Nanobody variants against a bacterial HicB family protein

The target is a HicB family protein from Bacteria, and the binder is a nanobody.

Target sequence: MSYLKYKGYLGTIEPDLETGELFGKLAFIRDLITYEAETLKALEKAFQESVDGYLESCAELGKSPDQPFKGTFNVRISPELHRKAVLASSNSLNAFVSDAIQEKLMRLGA
Starting binder sequence: QVQLQESGGGLVQAGGSLRLSCAASGSLSIGAYMGWYRQAPGKEREFVATIGSRGYPKYADSVKGRFTISRDNAKNTVYLQMNSLKPEDTAVYYCAVSENYLAWRRGEAGYWGQGTQVTVSS

In silico complex, binder last:
Amino acid sequence: MSYLKYKGYLGTIEPDLETGELFGKLAFIRDLITYEAETLKALEKAFQESVDGYLESCAELGKSPDQPFKGTFNVRISPELHRKAVLASSNSLNAFVSDAIQEKLMRLGA
Amino acid sequence: QVQLQESGGGLVQAGGSLRLSCAASGSLSIGAYMGWYRQAPGKEREFVATIGSRGYPKYADSVKGRFTISRDNAKNTVYLQMNSLKPEDTAVYYCAVSENYLAWRRGEAGYWGQGTQVTVSS
Repeated sequence: MSYLKYKGYLGTIEPDLETGELFGKLAFIRDLITYEAETLKALEKAFQESVDGYLESCAELGKSPDQPFKGTFNVRISPELHRKAVLASSNSLNAFVSDAIQEKLMRLGA
Repeated sequence: QVQLQESGGGLVQAGGSLRLSCAASGSLSIGAYMGWYRQAPGKEREFVATIGSRGYPKYADSVKGRFTISRDNAKNTVYLQMNSLKPEDTAVYYCAVSENYLAWRRGEAGYWGQGTQVTVSS
């Protein structure tokens, strides 16, 4: 529900009930980066350090860091809806889907 | 593939010190935990210490205050400074890498070194 936020990254907040510690991971990216601490204040620091360390490691390795919310995602829909969406789009299925998402979000008060 | 190479083991008198090193070759996962386990003859392998690339060190209770783990990310090398050594610290010490906090918590290491003998005489 709530996320830690730093430099465009989101971090989860999760209890480890066996140790009594808190831990988390960078959310919505493919690389698995974790952090842990004994308190929420320390967890926020550990999260920020893990983001900084991730970016530094990527730079050292010549790797582009994963970014959350790249605008590309996979979904599974019924073959019937897939066919109708393709036939209804004029030039771009991407634009059709983007418009549909925006309409849905506007209906929800976004 | 990651290969781990330990060094620094040996024979030391009780109360003495040793510093273990473990260098990793190859690519480590971003966020990997590097650490040490030990196994005395006839006993199960036990956790000693670990440290993530930006995380806090973790120690087994039996070594807190005597052992210090540190890490040089530029060299992909982890160090274990062992002070105030006791005969019960005698064991083969293994370098190990866990891919993340969760793997470490499950006792899962993706890579192990061959081990280095530490012997503490009374």

The structures here are computer models, and each binding outcome is a prediction from scoring those modelled interfaces, not a measurement.

The first variant carries R54->F in CDR2 of the binder (residues are numbered sequentially along each chain). In the starting model, R54 has no reliably placed contacts. Applied to this binder, R54->F is predicted to be beneficial for binding the target. The new F54 sits against the target's I33 and Y35 and the helix residues E49, S50 and G53. A plausible reason is that a flat, apolar ring suits this largely uncharged patch better than a charged, flexible chain. The F54 binder becomes the current lead.

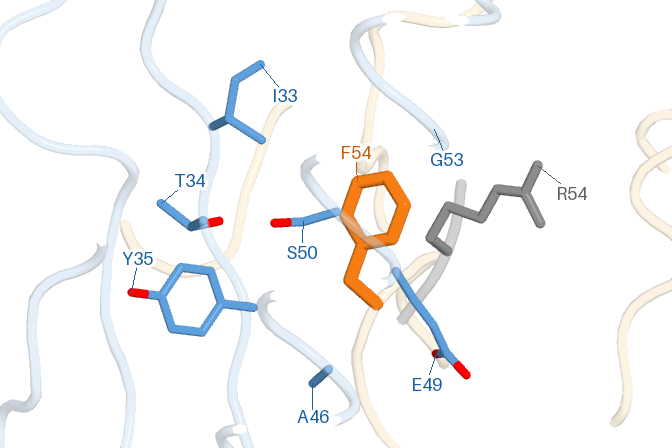
R54->F in close-up, with the old side chain in gray, the new one in orange and target residues including I33, Y35, E49, S50 and G53 in blue. The close-ups each come from a single predicted structure, whose polar contacts are dashed; some don't hold up in repeat predictions, and the text doesn't count them.

The next variant makes two replacements in CDR3, N100->D and L102->R. In the current lead, N100 rests against the target's L32 and L102 against F23, both apolar residues. Introduce the pair and what you get is a predicted decline in binding. Neither new side chain is placed with confidence, so there are no new contacts to interpret. Charge replacing neutral side chains beside apolar residues may be the problem, but the pair cannot say which replacement matters more. The lead stays as it was.

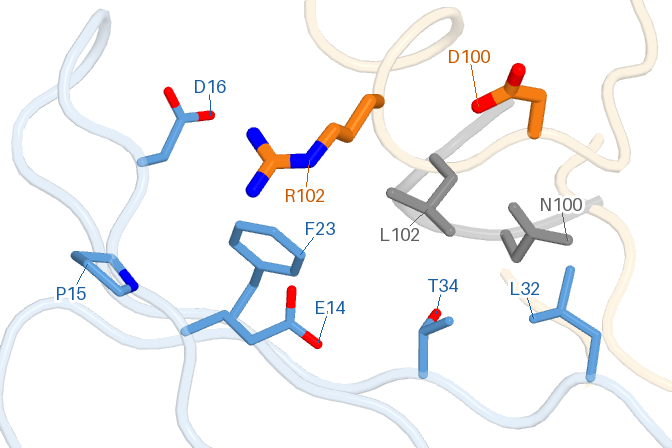
N100->D and L102->R in close-up, with target residues including D16, F23, L32 and T34.

N100->D then appears alone, again on the F54 lead, where N100 touches the target's L32. The complex formed by the target and the binder bearing N100->D is predicted to be looser than with the current lead. D100 has no dependable position in the model. The likely reason is that a negative charge gains nothing from apolar L32 and sits poorly near a target surface rich in acids. This replacement is unfavorable by itself, though that does not clear L102->R of a share in the previous result. The lead is unchanged.

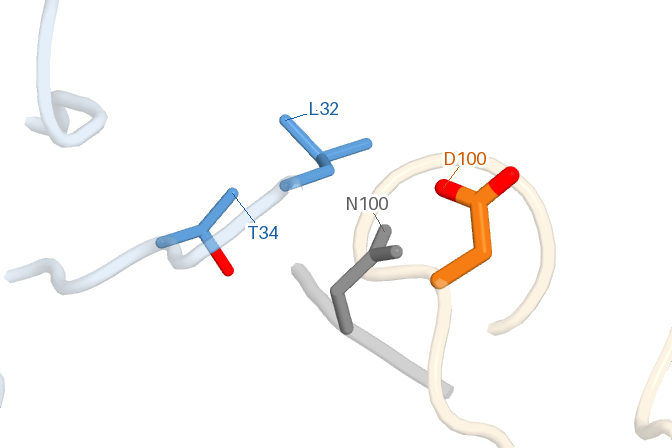
N100->D in close-up, laid onto the earlier design's pose, with the target's L32 and T34.

Another variant pairs Y56->R in CDR2 with L102->R in CDR3. Y56 hydrogen-bonds to the target's E21 and lies along E21, E36, A37 and E38, while L102 touches F23. Taken together, the two replacements appear to be binding-neutral in the prediction. The binder shifts its pose. R56 forms a salt bridge with E36 and hydrogen bonds to S50 and the backbone of T34, and R102 forms a salt bridge with D16. Against that, F54 loses Y35 and E49, and Y101 loses its hydrogen bond to D16. The new charge pairs may roughly offset what is lost. The lead is retained.

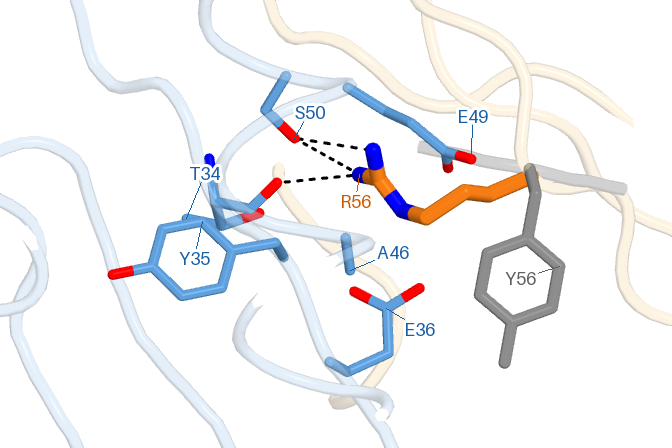
Y56->R in close-up, with the old binder laid onto the new pose and target residues including T34, E36, A46 and S50.

S29->P is a single replacement in CDR1, at a position with no steady contact to the target. In this binder, S29->P is predicted to boost binding. P29 makes no steady contact either, and the model even loses some packing elsewhere: F54 against Y35 and E49, and Y56 against E21. The contacts therefore do not explain the gain. Proline restricts a loop's backbone, so a better-ordered CDR1 is possible, but that is a guess. The binder with P29 and F54 is the new current lead.

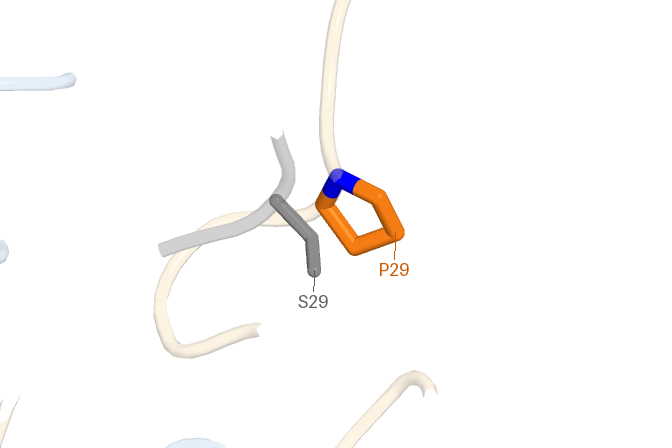
S29->P in close-up, where no target residue is close enough to be drawn.

On this lead, Y56->R and L102->R are tried together again. Y56 now lies against the target's E36 and A37, and L102 still meets F23. Model output for the pair: predicted binding to the target is essentially unaltered. R56 again pairs with E36 and hydrogen-bonds to S50 and the backbone of T34, while R102 forms salt bridges with E14 and D16. The binder gives up K58's salt bridge with E21, N100's contact with L32 and Y101's hydrogen bond to D16. As before, gains and losses in polar contacts may balance. The lead does not change.

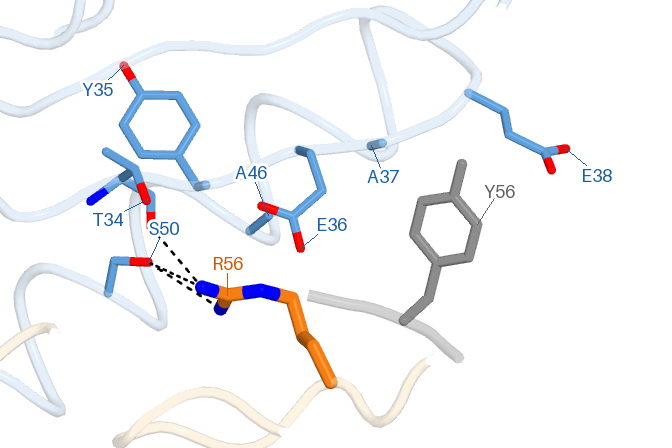
Y56->R in close-up, with target residues including T34, E36, A37 and S50.

L102->R follows without its partner, taking away the leucine that meets the target's F23. Applied to this binder, L102->R is predicted to be detrimental to binding the target. R102 forms a salt bridge with D16 and still touches F23, but the pose shifts: I30 leaves I33, N100 leaves L32, and K58 loses its salt bridge with E21. One new charge pair apparently does not pay for this rearrangement. The K58 and N100 losses also occur in the neutral pair, so they cannot be the whole explanation. The lead stands.

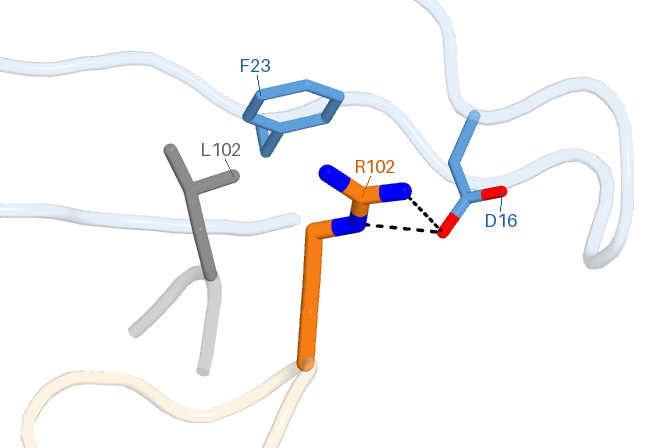
L102->R in close-up, with the old binder laid onto the new pose and the target's D16 and F23.

The next variant combines Y33->Q in CDR1 with Y56->R in CDR2. Both tyrosines meet the target's E36: Y33 by a hydrogen bond and packing, Y56 by packing that extends to A37. Introduce both and what you get is a predicted decline in binding. Neither new side chain is confidently placed. Losing two aromatic rings from the same small area is a reasonable explanation, but the pair does not show how much either one contributes. The lead is kept.

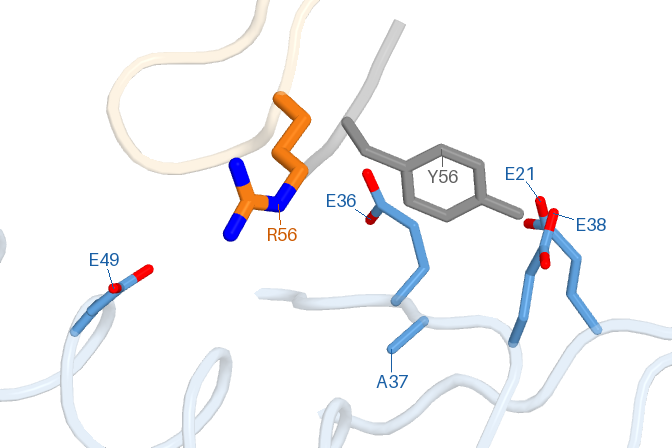
Y56->R in close-up, with target residues including E21, E36, A37 and E38.

F54->R in CDR2 comes with A103->G in CDR3. F54 covers the target's I33, S50 and G53, whereas A103 has no steady contact. The complex formed by the target and the binder bearing both replacements is predicted to be much looser than with the current lead. Neither new residue has a reliable position. Losing the apolar ring at 54 is the likelier cause, since the opposite change, R54->F, was predicted to help, but A103->G is not isolated. The lead remains in place.

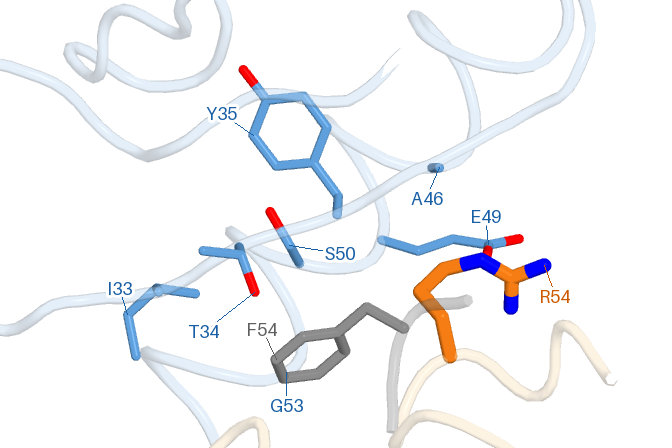
F54->R in close-up, laid onto the earlier design's pose, with target residues including I33, Y35, S50 and G53.

Y56->R is now made alone, replacing the tyrosine that lies against the target's E36 and A37. Taken on its own, Y56->R appears to disfavor binding in the prediction. R56 does form a salt bridge with E36 and touches A46, but the contact with A37 goes, and Y101 no longer packs against E21. The charge pair probably does not make up for the lost aromatic surface. Each arginine is thus unfavorable alone on this lead, while the two together are neutral, so their effects do not simply add. The lead is not replaced.

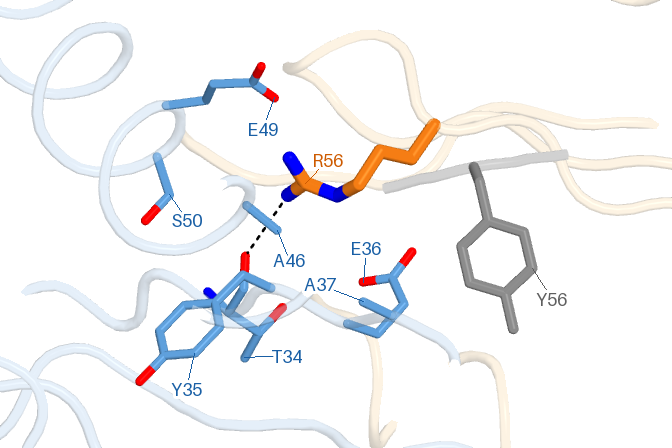
Y56->R in close-up, with target residues including E36, A37, A46 and S50.

The next pair is F54->G in CDR2 and L102->F in CDR3. F54 lies against the target's I33, S50 and G53, and L102 against F23. In this binder, the pair is predicted to reduce binding. Neither new residue is placed with confidence. Glycine has no side chain to fill the space left by F54, which probably matters, but the effect of L102->F cannot be separated out. The lead carries on.

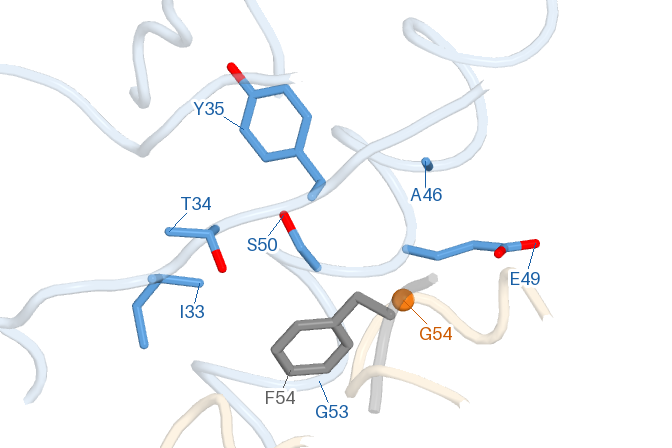
F54->G in close-up, with target residues including I33, Y35, S50 and G53.

I30->W enlarges a CDR1 residue that nestles among the target's I33, Y54, S57 and L61. Model output for I30->W: strongly impaired predicted binding to the target. The model gives W30 no trustworthy placement. Tryptophan is also apolar, so its bulk is the more likely difficulty. The lead is untouched.

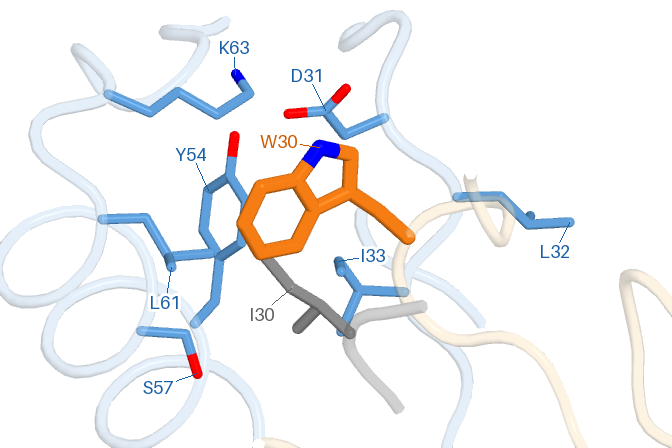
I30->W in close-up, with target residues including I33, Y54, S57 and L61.

Another pair joins I30->Y in CDR1 with Y101->Q in CDR3. I30 touches the target's I33, Y54, S57 and L61. Y101 hydrogen-bonds to D16 and E21, packs against E21, F23, T34 and E36, and makes a backbone hydrogen bond to T34. Applied to this binder, the pair is predicted to be highly detrimental to binding the target. Neither new side chain has a dependable pose. Glutamine lacks tyrosine's aromatic ring, a plausible part of the loss, but I30->Y may contribute too. The lead holds.

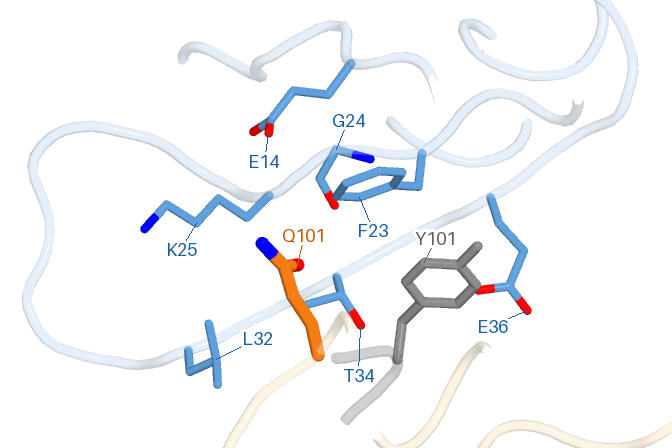
Y101->Q in close-up, with target residues including F23, L32, T34 and E36.

Y101->F is a subtler, single replacement: it keeps the ring and removes only the hydroxyl from the residue that bonds to the target's D16 and E21. Introduce Y101->F and what you get is a large predicted decline in binding. F101 is not confidently placed. Since the ring is retained, the lost hydroxyl and its hydrogen bonding to the two acids are the likely reason. The lead is still the binder with P29 and F54.

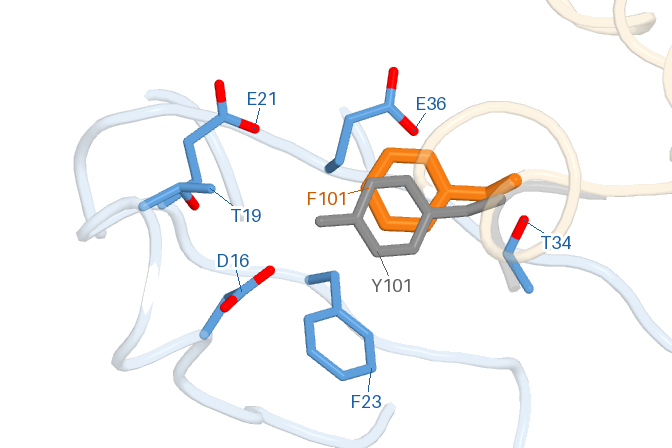
Y101->F in close-up, with target residues including D16, E21, F23, T34 and E36.

I30->P in CDR1 is combined with L102->Y in CDR3. I30 touches the target's I33, Y54, S57 and L61, and L102 touches F23. The complex formed by the target and the binder bearing both replacements is predicted to be much tighter than with the current lead. P30 keeps I33, Y54 and S57 but gives up L61, while Y102 reaches L32 and T34 as well as F23. F54 regains Y35 and E49 and adds a backbone-to-backbone hydrogen bond with E36. The broader aromatic contact at 102 may help, but the pair does not divide the credit. This binder, now with P29, P30, F54 and Y102, becomes the current lead.

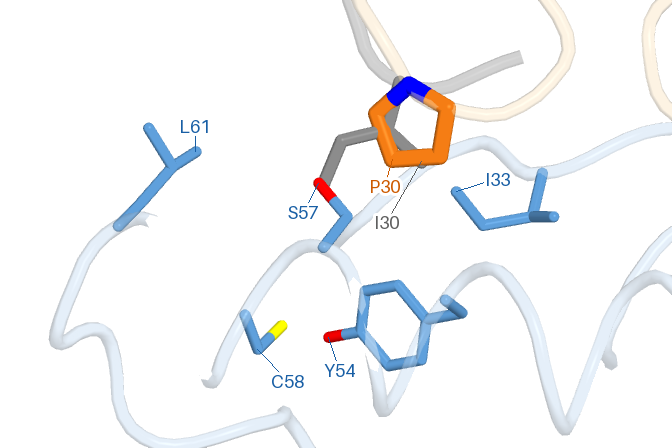
I30->P in close-up, with target residues including I33, Y54, S57 and L61.

On the new lead, P30->I restores the earlier CDR1 residue while Y56->R changes CDR2. P30 touches the target's I33, Y54 and S57. Y56 hydrogen-bonds to E21 and lies along E36, A37 and E38. Taken together, these replacements appear to disfavor binding strongly in the prediction. I30 meets the same three residues as P30, but R56 keeps only a marginal contact with E36, and F54 loses its backbone hydrogen bond there. The lost tyrosine surface at 56 is a likely contributor, with the share of P30->I unresolved. The lead persists.

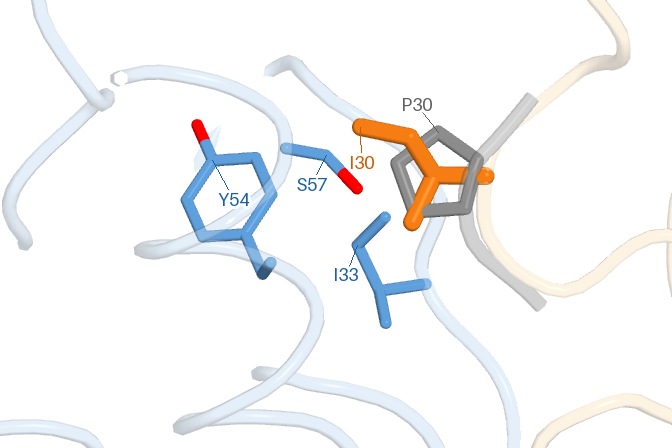
P30->I in close-up, with the target's I33, Y54 and S57.

Y56->F removes only the hydroxyl from the CDR2 tyrosine that bonds to the target's E21 and packs along E36, A37 and E38. In this binder, Y56->F is not predicted to alter binding appreciably. F56 loses the hydrogen bond but lies against E21, E36, A37 and E38; elsewhere, R105 loses its contact with T19. The retained ring probably supplies most of what this position needs. The lead is not displaced.

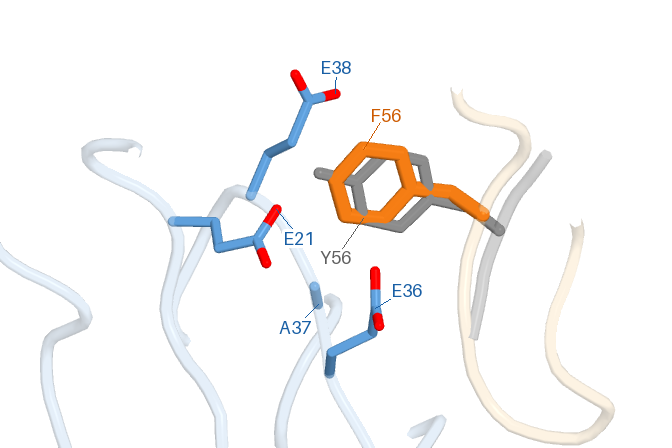
Y56->F in close-up, with the target's E21, E36, A37 and E38.

The overall best is therefore the binder with S29->P, I30->P, R54->F and L102->Y, predicted to bind far better than the starting design, through an interface modelled with moderate confidence.

Final binder sequence: QVQLQESGGGLVQAGGSLRLSCAASGSLPPGAYMGWYRQAPGKEREFVATIGSFGYPKYADSVKGRFTISRDNAKNTVYLQMNSLKPEDTAVYYCAVSENYYAWRRGEAGYWGQGTQVTVSS

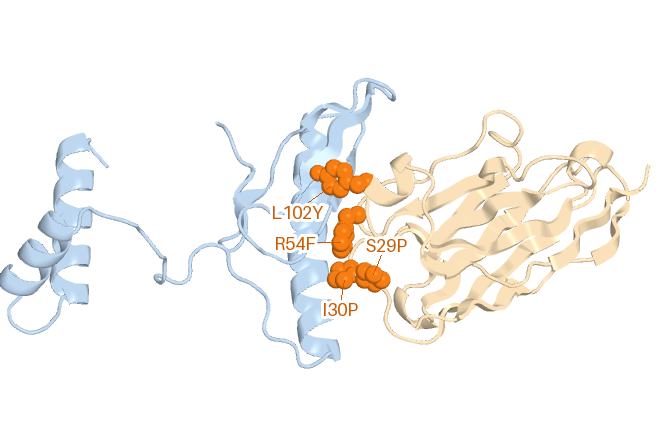
The whole final complex, with the target in pale blue, the binder in pale orange and the side chains that differ from the start as orange spheres.

What the predictions favor is a binder that combines aromatic surface with a few well-placed polar groups. Position 54 favors phenylalanine against I33, Y35, S50 and G53; arginine and glycine there both coincide with losses, though each came with a second replacement. Position 101 favors tyrosine specifically, because removing its hydroxyl alone is costly beside D16 and E21. Position 56 favors an aromatic ring along E36 and A37, with or without the hydroxyl.

At 102, the best binder has a tyrosine over F23, L32 and T34, but its benefit is not separated from that of P30. Arginine at 102 or 56 is unfavorable alone, despite the nearby acids, and neutral only when both are present. Position 30 seems to want something compact: tryptophan is strongly disfavored, while the case for proline over isoleucine rests on paired replacements. Proline at 29 helps without touching the target. Position 100 should stay uncharged, as aspartate is unfavorable beside L32.

In the final model, Y33 bonds to E36, K58 forms salt bridges with E21 and E36, and R105 does so with D16 and E18. These are sensible to keep, although K58 and R105 were never varied and Y33 was changed only alongside Y56. The main things to avoid are added negative charge at position 100, excess bulk at 30, and trading an aromatic contact for a single salt bridge.